The binder covered a loop, the acidic helix that follows it and a few nearby basic side chains on its target, a sporadic carbohydrate cluster protein (TIGR04323 family) from Alphaproteobacteria. All structures and outcomes came from computing and comparing models, not from measurement.

Target: MAERAGHRGYIGARPLNGSRTPQHVQNIVIRDYARRKNLHYLLSAAEHTMPGSYMVLEDILDELPRLRGLILYSIFMLPPDEARRRKIYDRVLSEGCDLHAAVEEITLSSRDNIQAVEDILLVNKFATIL

Starting antibody Fv: VH: QVQLQESGPGLVKPSETLSLTCTVSGFSISDHYVHWVRQAPGKGLEWLGVINGDGNAGYNTPFTSRLTISVDTSKNQFSLKLSSVTAADTAVYYCARRYYSALDHWGQGTLVTVSS VL: EIVLTQSPDFQSVTPKEKVTITCRASQSVIVFLHWYQQKPDQSPKLLIKHASVLLSGIPSRFSGSGSGTDFTLTINSLEAEDAATYYCQQSSSPPPTFGQGTKLEIK

Structure prediction before any mutation:
Amino acid sequence: MAERAGHRGYIGARPLNGSRTPQHVQNIVIRDYARRKNLHYLLSAAEHTMPGSYMVLEDILDELPRLRGLILYSIFMLPPDEARRRKIYDRVLSEGCDLHAAVEEITLSSRDNIQAVEDILLVNKFATIL
Amino acid sequence: QVQLQESGPGLVKPSETLSLTCTVSGFSISDHYVHWVRQAPGKGLEWLGVINGDGNAGYNTPFTSRLTISVDTSKNQFSLKLSSVTAADTAVYYCARRYYSALDHWGQGTLVTVSS
Amino acid sequence: EIVLTQSPDFQSVTPKEKVTITCRASQSVIVFLHWYQQKPDQSPKLLIKHASVLLSGIPSRFSGSGSGTDFTLTINSLEAEDAATYYCQQSSSPPPTFGQGTKLEIK
Repeated sequence: MAERAGHRGYIGARPLNGSRTPQHVQNIVIRDYARRKNLHYLLSAAEHTMPGSYMVLEDILDELPRLRGLILYSIFMLPPDEARRRKIYDRVLSEGCDLHAAVEEITLSSRDNIQAVEDILLVNKFATIL
Repeated sequence: QVQLQESGPGLVKPSETLSLTCTVSGFSISDHYVHWVRQAPGKGLEWLGVINGDGNAGYNTPFTSRLTISVDTSKNQFSLKLSSVTAADTAVYYCARRYYSALDHWGQGTLVTVSS
Repeated sequence: EIVLTQSPDFQSVTPKEKVTITCRASQSVIVFLHWYQQKPDQSPKLLIKHASVLLSGIPSRFSGSGSGTDFTLTINSLEAEDAATYYCQQSSSPPPTFGQGTKLEIK
């Protein structure tokens, strides 16, 4: 049986909620999260600045058969479209992997977790509409 | 089955705009990325830019002032326009589909010559 | 921008021999490095994705290895049809970049 590596980190350059966190800070947050959760942290990959780009996230999804999971810097790095997010959850879970969000301290390891993740995304959407 | 086909004029005069079309079939535009790559005669591959089905585009830095990539979803077509061309823009131009991580399907390519 | 440097630029090889082509990245691309084959007057063809994952329909004599900055494409028993130019390409960091290419010819 092939042994899976640890968790791939995922960081970005686009602003989140009006703030742009430097990539090295995002990596510090992910590394600290992985240490606290006893996860083997792999090097992170950084998403493109192009609006609407999830090409690097898709690279990581294609890597999942060789991973135990992925750690997002923030849950708000997921696509805004719910249908696209559900495809991501399905891919992660079907590979026997989990998905983490370091800032929000969220773990998605079963379908029971999906609603909690979606609730957080929904609440933030309303909070930013002023 | 996935297909991409480039089309456009093979000859463009210096200082004018090079305009190409990539017609695609066999996959959903909304879920994929199309890249443009060129190859000068006898030279290597040079990445130009990428676009998704929503019309969001990214460009290689040297081309940001001259290059426009667009999509017409009703025609399953992606377009490339490169303004102010010189002889250095003579190349075979490819469109290619990105599936997850890599460029798994390429068009046949079209040669564009920039000459008086 | 990540520069990919291939070695050698050119190699003349005898059929049935093992061929090794290397690609070195100026900074880590993790495993997000891909290999393409381009025969004369043809478009590039994807052989290997993510350093080592062979695409369906590609002969098993092709293999890839590496991570980080050093990557290798191996052809274990060269066949005449493998005469082509080979390119590595990274997708880890924008812009995507290609190596300068390695041309293989048959002796």

Binder residues are marked HC (heavy chain) or LC (light chain) and numbered sequentially along each chain; unmarked residues are the target's. Each variant was made from the current lead, initially this Fv.

## Variant 1

HC Y33V removed a ring that lay against M50 and M55 and hydrogen-bonded to the Y54 backbone. It was predicted to fall far short of the current lead. No reliable pose emerged, but valine probably lacked the reach for either role.

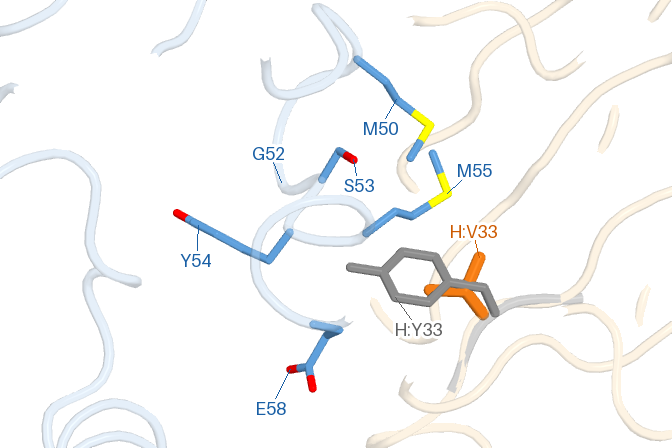
HC Y33V near M50, Y54 and M55, with the old side chain gray, the new one orange and target residues blue. Here and below, any dashes link polar atoms that lie close in one sampled model; only those that persist from model to model count as bonds in the text.

## Variant 2

HC D54Q + HC S101Y replaced an aspartate without stable contacts and a serine that touched D59 and hydrogen-bonded to D62. The modelled interface was much worse. HC Q54 grazed R84, and HC Y101 bonded to D59 and E63. The pose shifted, perhaps to fit the tyrosine, costing contacts with P51 and M55.

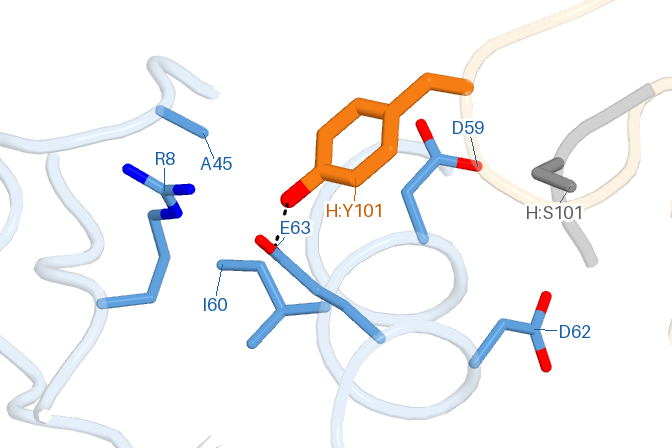
HC S101Y with D59, D62 and E63.

## Variant 3

LC K49Y replaced a framework lysine salt-bridged to D62. With it in place, predicted affinity was far lower. The tyrosine found no lasting partner, and HC D31 lost its bridge to K87, suggesting that the lysine's charge pair steadied the wider interface.

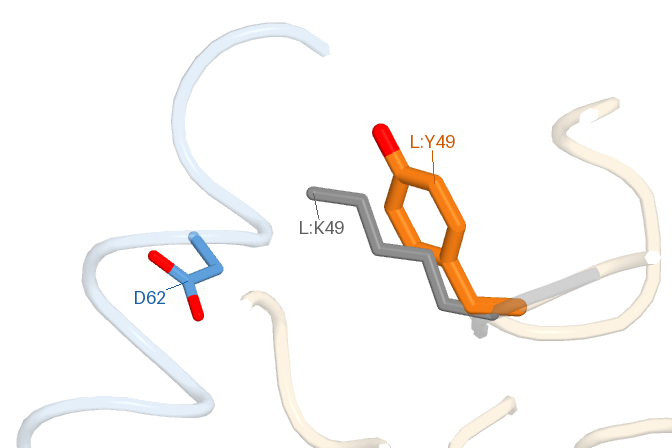
LC K49Y beside D62.

## Variant 4

LC F32N + LC S91I altered a ring resting on A45, D59 and E63 and a serine hydrogen-bonded to D59. Modelled binding appeared greatly diminished. The pose was uncertain; lost ring packing, a nonpolar group beside D59, or both may have been responsible.

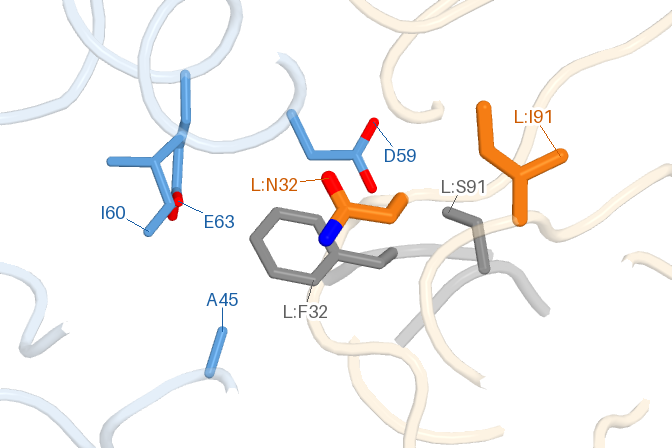
LC F32N + LC S91I with A45, D59 and E63.

## Variant 5

LC V53I + LC S91R enlarged a valine that grazed R66 and the serine bonded to D59. The pair weakened predicted binding. LC I53 settled against R66, but LC R91 only brushed H48 and D59. Arginine may have been too long to replace the serine's bond, despite its complementary charge.

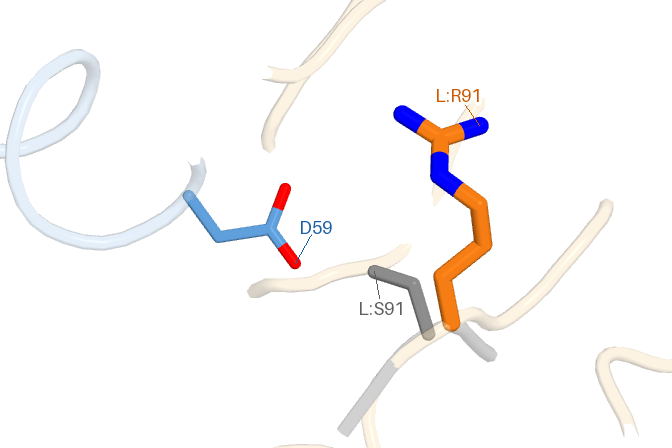
LC S91R beside D59.

## Variant 6

LC S92V changed a serine in faint contact with A46 and V56. It was predicted to preserve affinity and was not kept. The valine bonded to H48 through its own backbone, so the side chain probably mattered little.

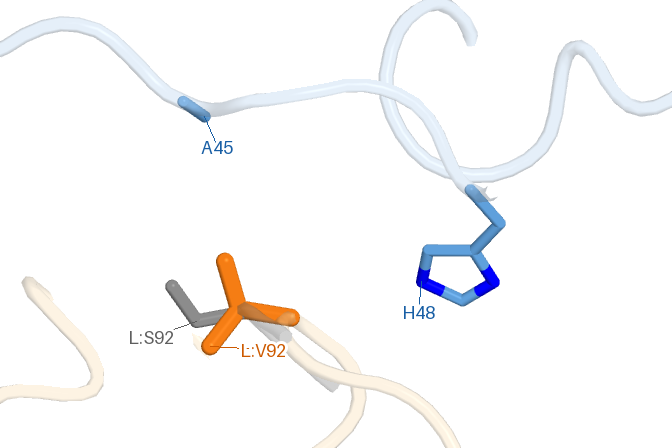
LC S92V with A45 and H48.

## Variant 7

HC Y100F + LC V31G changed a tyrosine that touched E58 and D62 and hydrogen-bonded to R91, and a valine against E63. The pair roughly matched the current lead in prediction and was set aside. HC F100 lay against all three of the tyrosine's partners, while LC G31 lost contact. Both the hydroxyl and the valine seemed dispensable.

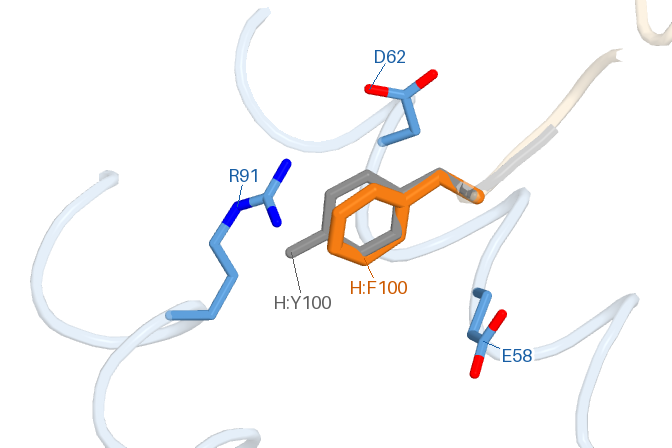
HC Y100F with E58, D62 and R91.

## Variant 8

LC P96Y replaced a CDR-L3 proline with no consistent target contact. The computed interface was better, and this became the current lead. The tyrosine reached M55, probably burying more of a hydrophobic side chain already contacted by the HC.

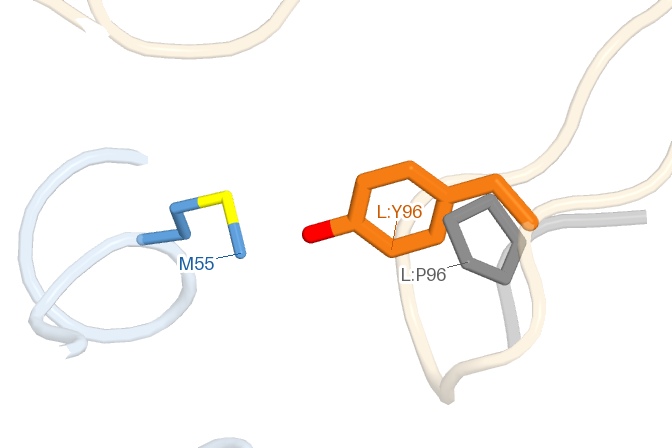
LC P96Y beside M55.

## Variant 9

HC Y33F + LC K49N altered the tyrosine engaging M50, M55 and the Y54 backbone, and the lysine paired with D62. Once both were in, expected affinity was much lower. No dependable pose resulted. Losing the hydroxyl, the charge or both could explain the drop.

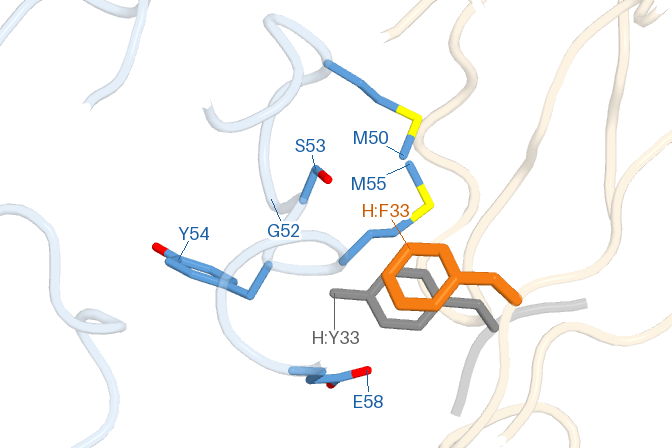
HC Y33F with M50, Y54 and M55.

## Variant 10

HC D31Q + HC N56S replaced an aspartate salt-bridged to K87 and an asparagine against P51. Binding appeared diminished in the model. HC S56 bonded to the P51 backbone, HC Q31 only skimmed K87, and LC H50 lost its bond to D59. The missing charge pair was a plausible cause, though not isolated.

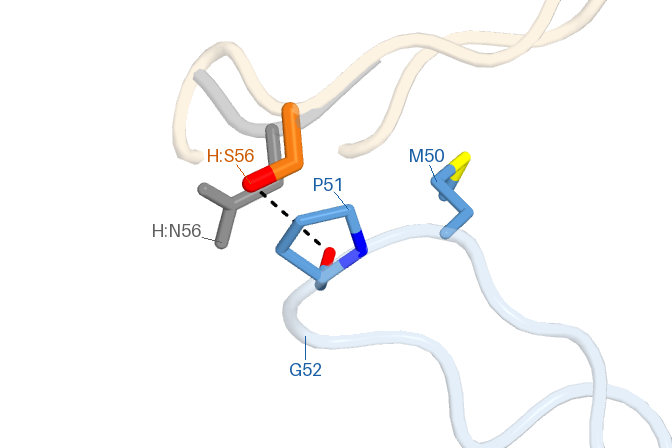
HC N56S with M50, P51 and G52.

## Variant 11

LC F32H changed the ring then resting on A45 and D59. It weakened computed binding. Histidine kept only the D59 contact, and the LC H50 bond to D59 disappeared. New bonds to R66 elsewhere apparently could not offset a smaller, more polar ring.

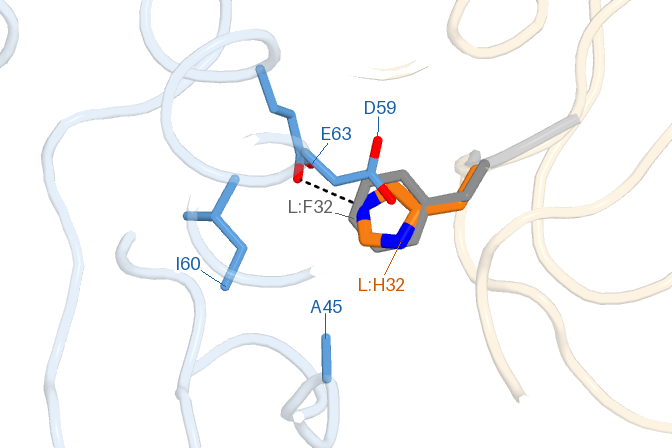
LC F32H with A45, D59 and E63.

## Variant 12

LC K49P removed the lysine bridging to D62. It was predicted to reduce affinity sharply. Proline made no stable contact, and neighbouring LC H50 let go of D59, although CDR-H3 gained polar contacts. Every variant lacking this lysine fared badly, pointing to the charge; proline may also have strained the backbone.

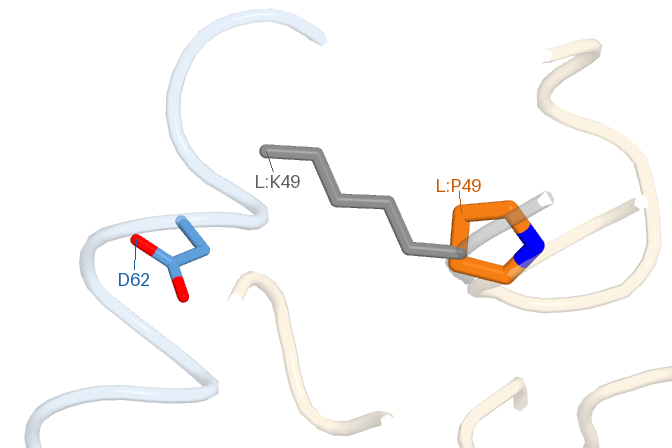
LC K49P beside D62.

## Variant 13

HC Y100N shortened a residue that lay across E58, L61, D62 and R91 and hydrogen-bonded to the last. Its predicted standing was about level with the current lead, which stayed. Asparagine retained the D62 contact and R91 bond, while a new bridge from HC R98 to E58 perhaps offset the lost packing.

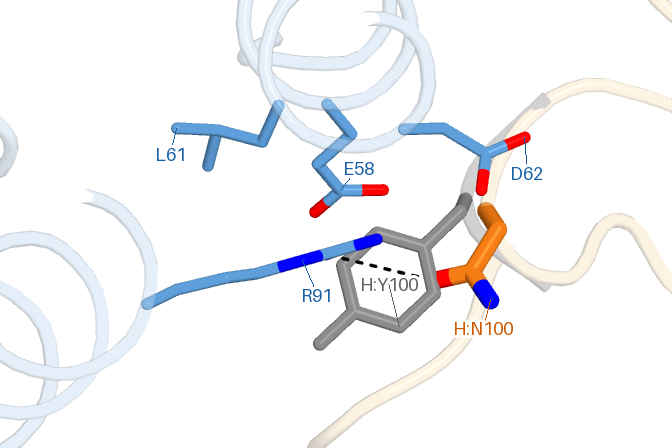
HC Y100N with E58, L61, D62 and R91.

## Variant 14

HC A102G + LC F32Y changed an alanine without steady contacts and the ring on A45 and D59. The predicted interface improved, and both changes were carried forward. LC Y32 kept those contacts and added packing and a hydrogen bond with E63. That bond was a likely contributor, though HC G102, still without a partner, could have helped through loop flexibility.

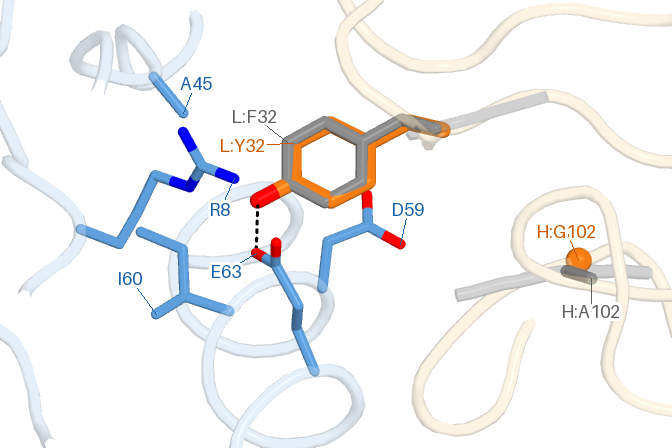
HC A102G + LC F32Y with A45, D59 and E63.

## Variant 15

HC V34I + HC R98K replaced a valine with no regular target contact and an arginine that touched M55, bonded to its backbone and salt-bridged to D59. With both present, predicted affinity was higher, making this the current lead. Lysine repeated the arginine's interactions and isoleucine added none, so the contacts did not explain the gain.

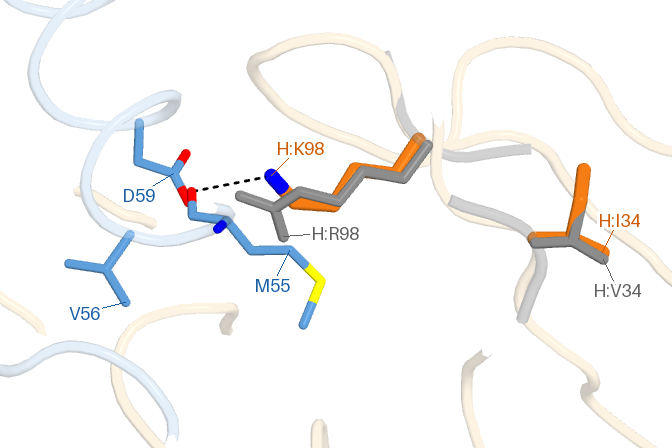
HC V34I + HC R98K with M55, V56 and D59.

## Variant 16

HC Y100F, now alone, changed the ring spanning E58, L61, D62 and R91 at a residue whose backbone bonded to E58. It was predicted to leave affinity about the same and was not adopted. The packing persisted without the bond, again suggesting a tolerant position.

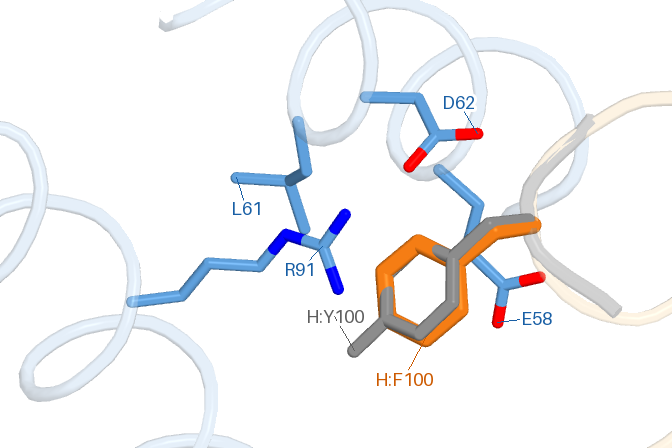
HC Y100F with E58, L61, D62 and R91.

## What the target wants

The best design carried HC V34I + HC R98K + HC A102G + LC F32Y + LC P96Y. It was predicted to bind far better than the start, with a confidently modelled interface.

Final design: VH: QVQLQESGPGLVKPSETLSLTCTVSGFSISDHYIHWVRQAPGKGLEWLGVINGDGNAGYNTPFTSRLTISVDTSKNQFSLKLSSVTAADTAVYYCARKYYSGLDHWGQGTLVTVSS VL: EIVLTQSPDFQSVTPKEKVTITCRASQSVIVYLHWYQQKPDQSPKLLIKHASVLLSGIPSRFSGSGSGTDFTLTINSLEAEDAATYYCQQSSSPPYTFGQGTKLEIK

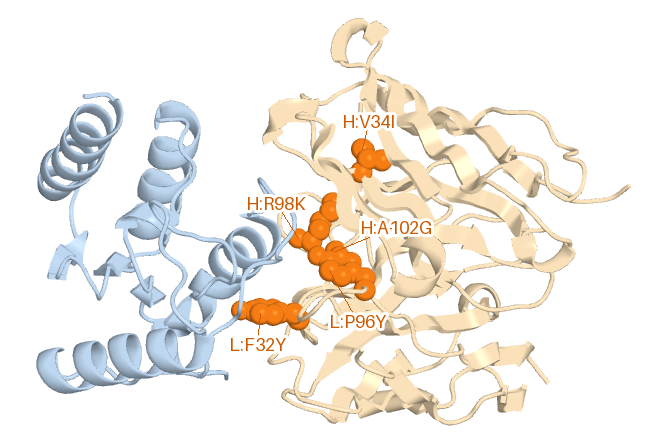
The final complex, with the target pale blue, the binder pale orange and side chains that differ from the start as orange spheres.

The predictions favored aromatic cover around the target's methionines: tyrosine at HC 33, spanning M50 and M55 and bonding to the Y54 backbone, and another at LC 96 against M55. Along the acidic helix they favored positive charges and hydrogen-bond donors: lysine at LC 49 for D62, a basic residue at HC 98 for D59, and tyrosine at LC 32 for E63. Paired changes also pointed, less firmly, to small serines at LC 91 and HC 101 and an aspartate at HC 31 opposite K87.

HC 100 and LC 92 tolerated the replacements tried. The predictions argued against shrinking the rings at HC 33 or LC 32, crowding D59 with bulky replacements for the serines, and giving up the framework charge at LC 49.